# Shaping a nanobody against DNA polymerase V

The surface that this nanobody covers on DNA polymerase V spans one side of a helix, short stretches of strand and the neighbouring loops. It presents a mixture of nonpolar and polar groups.

Target sequence: MPRTADIKTAFIAAIQLNPKGYQYLRTESFIEKLREYNWHFTRSDANAWIKRYQQDFVDKTTDHSDNRYWILRNMGRVQ

Starting nanobody: QVQLVESGGGLVQAGGSLRLSCAASGSTFELIFMGWYRQAPGKQRELVAAIINGPKLVYGDFVKGRFTISRGNAKNTVYLQMNSLSVEDTAVYYCAALTLSSSFILKQYWGQGTQVTVSS

The two are predicted to dock like this:
Amino acid sequence: MPRTADIKTAFIAAIQLNPKGYQYLRTESFIEKLREYNWHFTRSDANAWIKRYQQDFVDKTTDHSDNRYWILRNMGRVQ
Amino acid sequence: QVQLVESGGGLVQAGGSLRLSCAASGSTFELIFMGWYRQAPGKQRELVAAIINGPKLVYGDFVKGRFTISRGNAKNTVYLQMNSLSVEDTAVYYCAALTLSSSFILKQYWGQGTQVTVSS
Repeated sequence: MPRTADIKTAFIAAIQLNPKGYQYLRTESFIEKLREYNWHFTRSDANAWIKRYQQDFVDKTTDHSDNRYWILRNMGRVQ
Repeated sequence: QVQLVESGGGLVQAGGSLRLSCAASGSTFELIFMGWYRQAPGKQRELVAAIINGPKLVYGDFVKGRFTISRGNAKNTVYLQMNSLSVEDTAVYYCAALTLSSSFILKQYWGQGTQVTVSS
């Protein structure tokens, strides 16, 4: 039986780092990690979950794909 | 509350080597990311090297095999071995960390920076 805590674990495991130094993930990468825990999210489910529970990740998708490009809000500080 | 302490910077001749270290201390937390960024005068901050989600290593494109990031035997410590240094590597090097609390809140921390100066 999949556990609710595994959803958060899958999200963290999907975070990647690009060579420019931004932490990011694709919606499909989150879904792939969820599948490893027997969670089966649609893209709609995954995107809704990210928007609700990981508000520091900002949707920076440049096309109309539901495989969204989520970037951890720049760690910039208010100066 | 996490504090990052860098050491190992300084002045070095071109072609030389330096080893930077960074130790994370503070309240209990899980480290998701720990690594190094650098910033030269008039330039944007850029990734040098990092360890993310355990064993995954990522290097900035300019590194080209000259630098190696590694983890210390104990504690939350990372090292940056910098070899074949050139004048273009002159910058302030910042340790950075991304932590995860028990409430699944991600927090970012930065060290104060350590100056690396490469002379010809």

None of these binders has been made or tested; structures and outcomes alike are computed. Numbering is sequential along each chain, with no antibody scheme applied. Each mutant is built on, and compared with, the best design so far.

## Ile32Ala + Ala50Ile + Leu106Ser

Consider Ile32Ala + Ala50Ile + Leu106Ser. Does it raise, lower, or preserve predicted binding?

Result: It lowers it. Binder Ile32 in CDR1 and Leu106 in CDR3 originally rest against target Ile12, while Ala50 in CDR2 grazes target Leu17. The mutant cannot be placed reliably. Stripping nonpolar surface from around Ile12 may be responsible, but the substitutions cannot be judged separately.

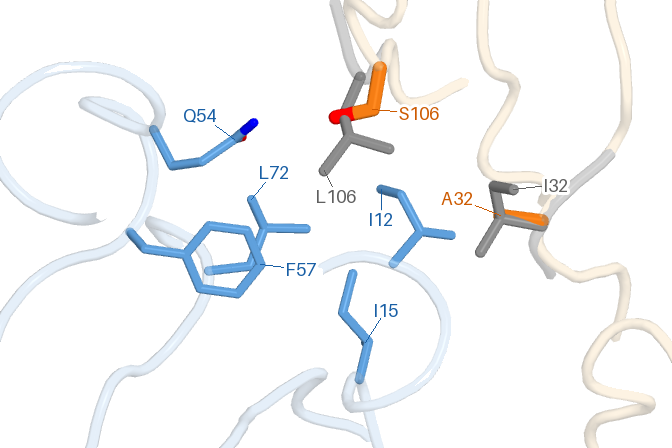
Leu106Ser and Ile32Ala, laid onto the earlier pose, with old side chains gray, new ones orange and target residues, including Ile12 and Phe57, blue. Dashes in these pictures mark polar contacts in a single prediction; some don't hold up in repeat predictions, and the text doesn't count them.

## Phe33Thr

Does Phe33Thr give better predicted affinity than the starting design has?

Result: Yes, far better, and it is carried forward. In CDR1, Phe33 lies against target Leu17. Threonine instead touches and hydrogen-bonds to target Gln23, which binder Leu98 now also reaches. A small hydroxyl-bearing side chain probably suits this amide better than a bulky ring does.

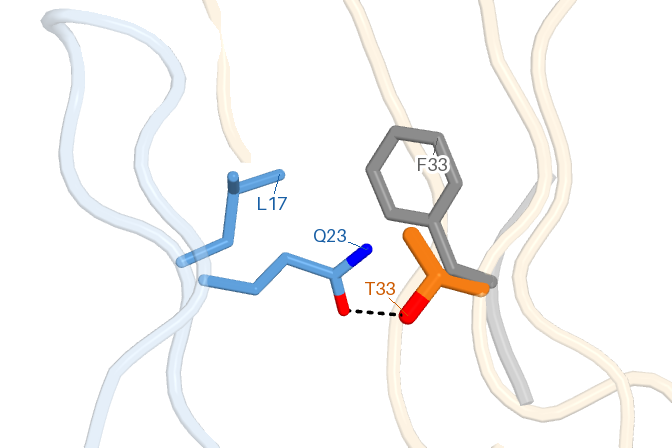
Phe33Thr with target Leu17 and Gln23.

## Leu106Ile

What is the impact of Leu106Ile on modelled binding strength?

Result: It decreases. The side chain moves from target Ile12 to Phe11. Binder Gln108 loses a hydrogen bond to the target Arg73 backbone, and binder Trp110 leaves target Gly76. Isoleucine branches closer to the backbone than leucine, so shape may be the problem.

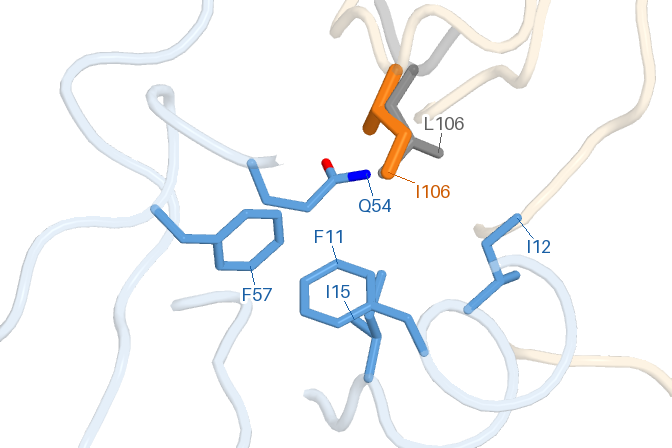
Leu106Ile with target Phe11, Ile12 and Phe57.

## Gln108Tyr

Consider Gln108Tyr. Is it expected to raise, lower, or preserve binding?

Result: It roughly preserves it, and Gln108 stays. This CDR3 glutamine touches target Leu72 and bonds to the Arg73 backbone, whereas tyrosine leans on target Gln23 and Met75. The new packing may offset what is lost.

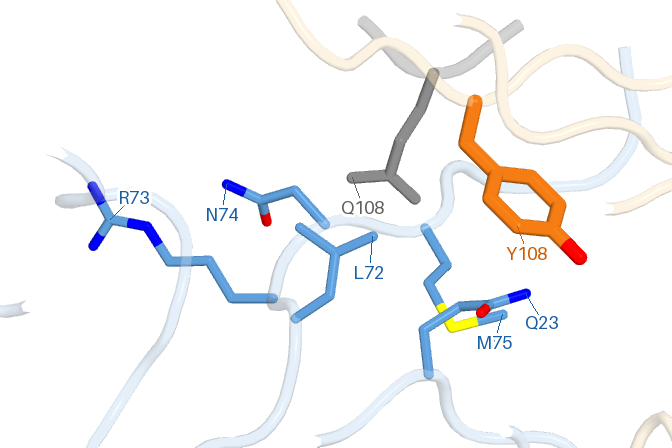
Gln108Tyr with target Gln23, Leu72, Arg73 and Met75.

## Val58Leu

Does Val58Leu improve predicted affinity over the best design so far?

Result: No, it is far poorer. Either CDR2 side chain meets target Leu17, but with leucine, binder Leu47 leaves target Pro19, binder Leu98 leaves target Leu72, and the bond to target Arg73 disappears. The longer side chain may nudge the surfaces apart.

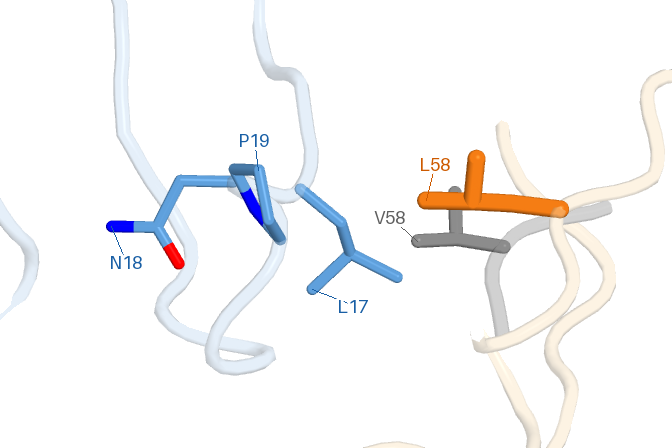
Val58Leu with target Leu17, Asn18 and Pro19.

## Asn53Leu + Leu106Tyr + Gln108Val

How does Asn53Leu + Leu106Tyr + Gln108Val affect computed binding strength?

Result: It decreases sharply. Asn53 in CDR2 hydrogen-bonds to the backbone of target Ile12 and Ile15; leucine's side chain cannot, and finds no lasting contact. Binder Val108 gives up target Leu72 and Arg73 and only brushes Met75. Binder Tyr106 trades target Ile12 for Phe57, Leu72 and a hydrogen bond to Gln54, apparently too little compensation.

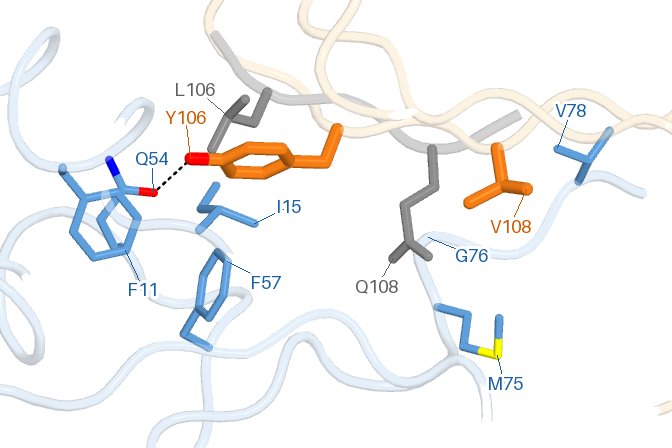
Leu106Tyr and Gln108Val with target Gln54, Phe57 and Met75.

## Asn53Ser

Consider Asn53Ser. Does predicted binding rise, fall, or hold?

Result: It falls. The backbone bonds to target Ile12 and Ile15 vanish, and binder Ile52 slips off Ile15, although binder Leu106 now touches it. Serine can donate a hydrogen bond but is probably too short to reach.

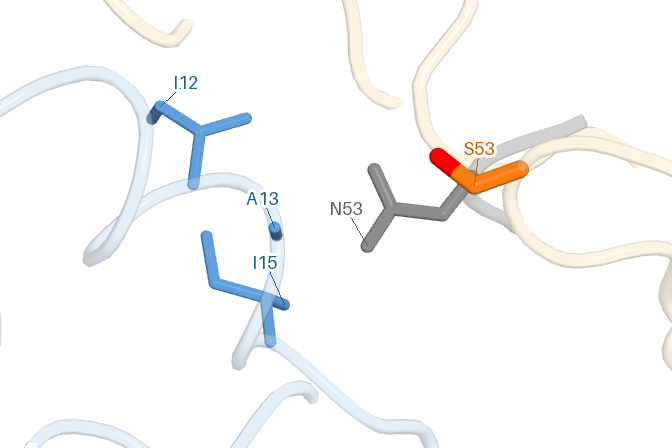
Asn53Ser with target Ile12, Ala13 and Ile15.

## Val58Trp

Does Val58Trp give better modelled affinity than the best design so far?

Result: No, much poorer. Tryptophan still meets target Leu17, but binder Leu47 loses target Pro19, and binder Ile52 loses target Ile15 and Gln16. New CDR3 contacts with target Lys8, Phe11 and Gln54 do not rescue it. As with leucine, extra bulk here seems to dislodge neighbours.

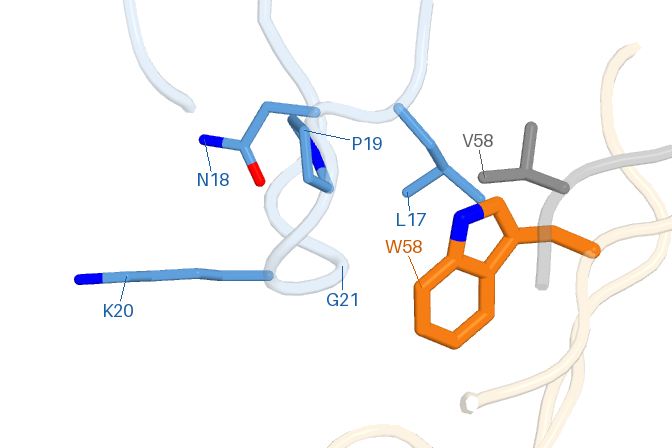
Val58Trp with target Leu17 through Gly21.

## Asn53His

What does Asn53His do to predicted binding strength?

Result: It increases, and His53 joins Thr33 in the best design so far. Histidine keeps asparagine's bonds to the backbone of target Ile12 and Ile15 while settling against Ile12 and Ala13. Its ring plausibly supplies both polar reach and added packing surface.

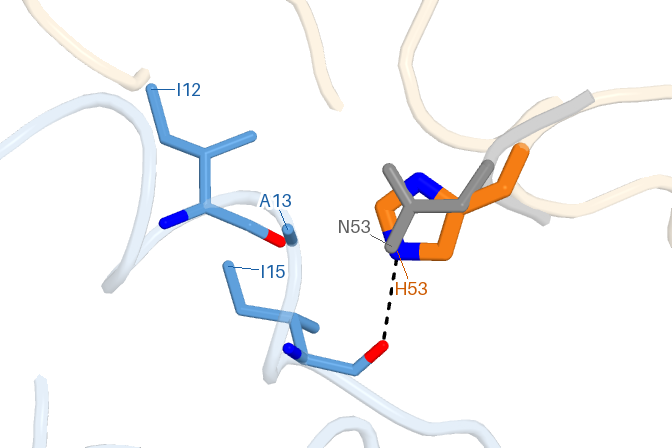
Asn53His with target Ile12, Ala13 and Ile15.

## Lys107Glu

Consider Lys107Glu. Does it raise, lower, or preserve computed binding?

Result: It leaves it about the same, and Lys107 stays. Neither side chain at this CDR3 position holds a contact with the target, which probably explains why reversing the charge matters so little.

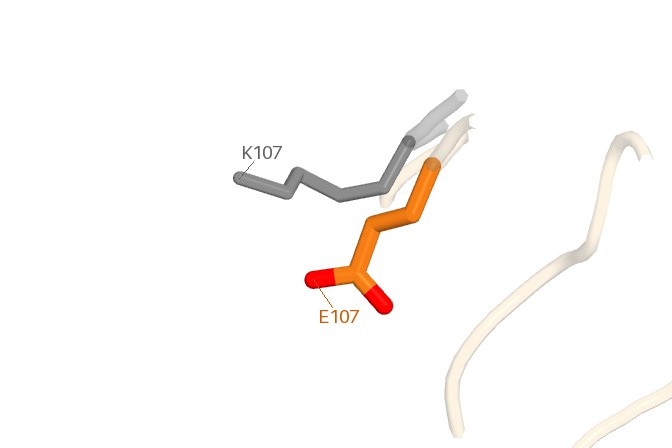
Lys107Glu, with no target residue near enough to draw.

## Ile52Asp + Val58Tyr + Leu98Thr

Does Ile52Asp + Val58Tyr + Leu98Thr improve predicted affinity?

Result: No, it is far poorer. Beforehand, binder Ile52 covers target Ile15, Gln16 and Leu17, binder Val58 meets Leu17, and binder Leu98 spans target Gln23 and Leu72. The mutant has no dependable placement. Burying a charge and enlarging position 58 are plausible causes, though neither is isolated here.

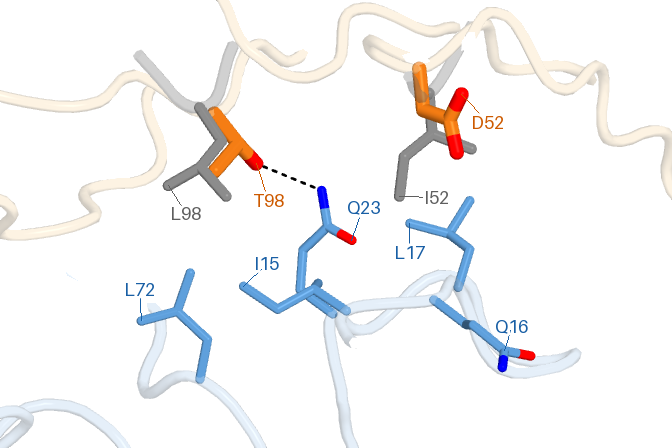
Leu98Thr and Ile52Asp with target Ile15, Leu17, Gln23 and Leu72.

## Tyr59Phe + Leu98Asp + Phe104Trp

What is the impact of Tyr59Phe + Leu98Asp + Phe104Trp on modelled binding strength?

Result: It decreases greatly. Binder Asp98 hydrogen-bonds to target Gln23 but gives up leucine's packing there and on Leu72, while binder Thr33 loses Gln23 altogether. Binder Trp104 still touches target Lys8, without the earlier backbone bond, and binder position 59 still only skims target Pro19. Aspartate may be competing with Thr33, though all three substitutions could contribute.

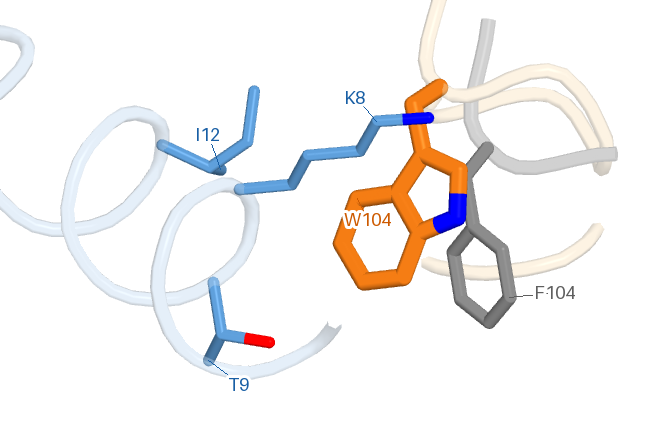
Phe104Trp with target Lys8, Thr9 and Ile12.

## Ile32Phe + Ser103Asp + Gln108Phe

Consider Ile32Phe + Ser103Asp + Gln108Phe. Does it raise, lower, or preserve predicted binding?

Result: It lowers it greatly. Binder Phe32 stays on target Ile12, but binder His53 loses its bond to that residue's backbone. Binder Asp103 drops a faint contact with target Lys8, and binder Phe108 trades target Leu72 and Arg73 for Met75. Crowding around Ile12 is one possible explanation.

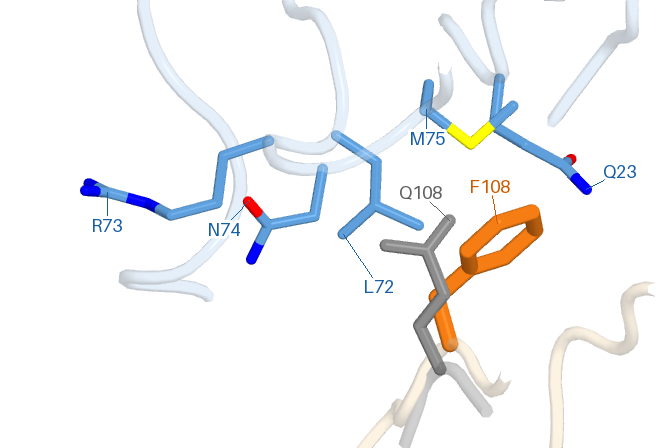
Gln108Phe with target Leu72, Arg73 and Met75.

## Leu106Ile alongside His53

With binder His53 in place, does Leu106Ile give better computed affinity?

Result: No, poorer again. Leucine here touches target Ile12 and Phe57; isoleucine keeps Ile12 but exchanges Phe57 for Phe11. The bond to target Arg73 goes, while binder Trp110 gains target Arg77. The repeated outcome suggests that leucine's shape fits better.

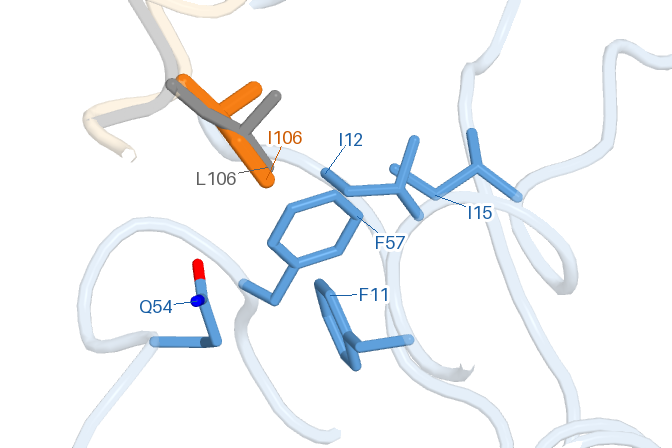
Leu106Ile with target Phe11, Ile12 and Phe57.

## Thr28Ile + Ser101Leu + Ile105Lys

How does Thr28Ile + Ser101Leu + Ile105Lys affect predicted binding strength?

Result: It increases, and all three are carried forward. None of the old side chains has a lasting target contact, and among the new ones only Lys105 grazes target Lys8. Binder framework Arg45 gains target Gly76 and a bond to the Arg77 backbone, while the bond to target Arg73 is lost. Contacts at the substituted positions do not explain the gain.

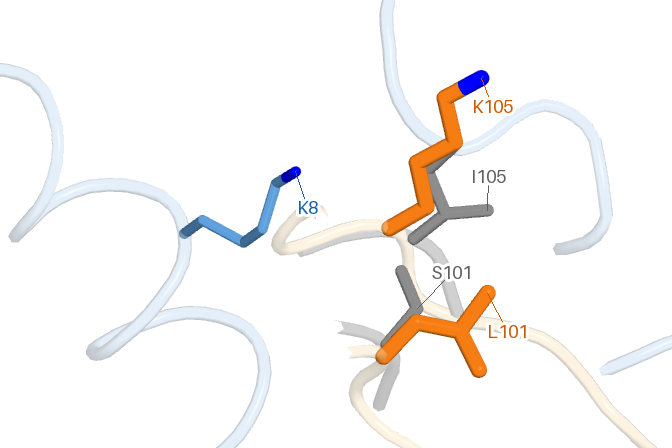
Ile105Lys and Ser101Leu with target Lys8.

## Ile52Thr + Tyr59Thr + Leu106Gln

Consider Ile52Thr + Tyr59Thr + Leu106Gln. Does modelled binding rise, fall, or hold?

Result: It falls steeply. Beforehand, binder Ile52 covers target Ile15 through Leu17, binder Leu106 meets target Ile12, and binder Tyr59 skims target Pro19. No trustworthy arrangement emerges for the mutant, perhaps because polar groups now face nonpolar patches.

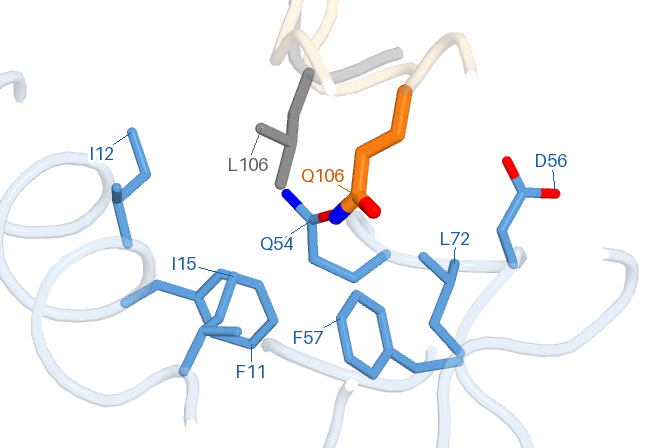
Leu106Gln with target Phe11, Ile12 and Phe57.

## His53Tyr + Lys56Asp + Leu106Tyr

Does His53Tyr + Lys56Asp + Leu106Tyr give better predicted affinity than the best design so far?

Result: No, far poorer. Binder Tyr53 touches target Ile12 and Ala13 but lacks histidine's backbone bonds, and binder position 56 stays out of contact. Binder Tyr106 leaves Ile12 for target Gln54, Asp56, Phe57 and Leu72. The nanobody shifts: its Lys105 forms a salt bridge with target Asp56, but its Thr33 no longer rests on target Gln23 and its Arg45 releases target Gly76 and Arg77. The new contacts seem not to repay those lost.

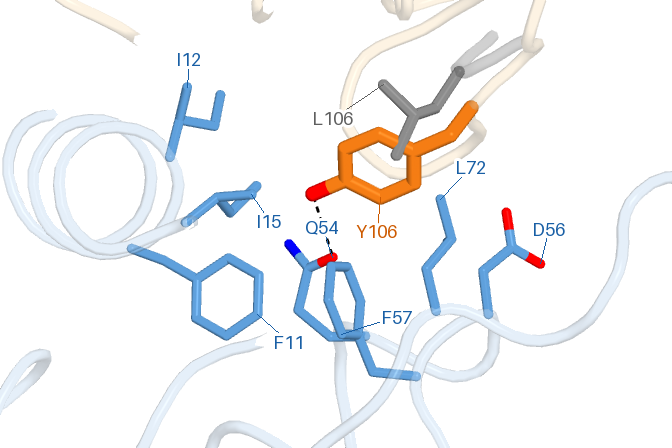
Leu106Tyr, with the old binder laid onto the new pose, near target Ile12, Gln54, Asp56 and Phe57.

## What this target wants

The best design overall carries Thr28Ile + Phe33Thr + Asn53His + Ser101Leu + Ile105Lys. It is predicted to bind far better than the start, with a confidently modelled interface.

Final nanobody: QVQLVESGGGLVQAGGSLRLSCAASGSIFELITMGWYRQAPGKQRELVAAIIHGPKLVYGDFVKGRFTISRGNAKNTVYLQMNSLSVEDTAVYYCAALTLLSSFKLKQYWGQGTQVTVSS

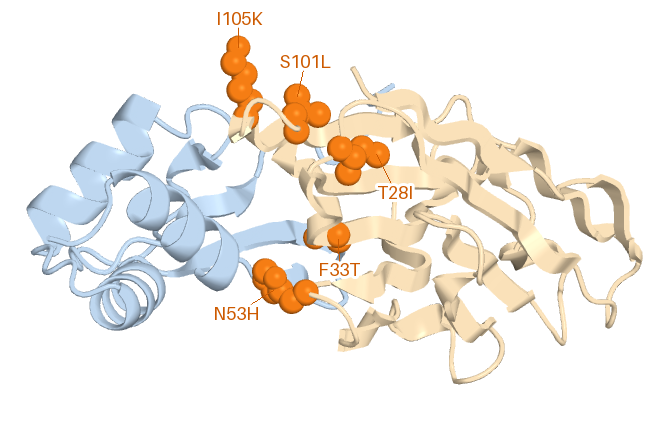
The final complex, with the target pale blue, the binder pale orange and side chains that differ from the start as orange spheres.

The predictions favor well-placed hydrogen bonds: a small polar threonine at binder position 33, facing target Gln23, and a histidine at binder position 53, reaching the backbone of target Ile12 and Ile15 while packing against the helix.

Around these, they favor closely fitting aliphatic side chains. Binder Val58 suits target Leu17, and binder Leu106 suits target Ile12. Binder Ile32, Ile52 and Leu98 also look worth keeping, although they are changed only in combinations. The binder's framework contributes through Tyr37, Arg45, Leu47 and Tyr94, none of them varied, while its positions 107 and 108 tolerate glutamate and tyrosine respectively.

The predictions disfavor extra bulk at binder position 58, isoleucine at 106 and side chains at 53 that miss the target backbone. Less certainly, they also disfavor polar or charged replacements for the nonpolar contacts.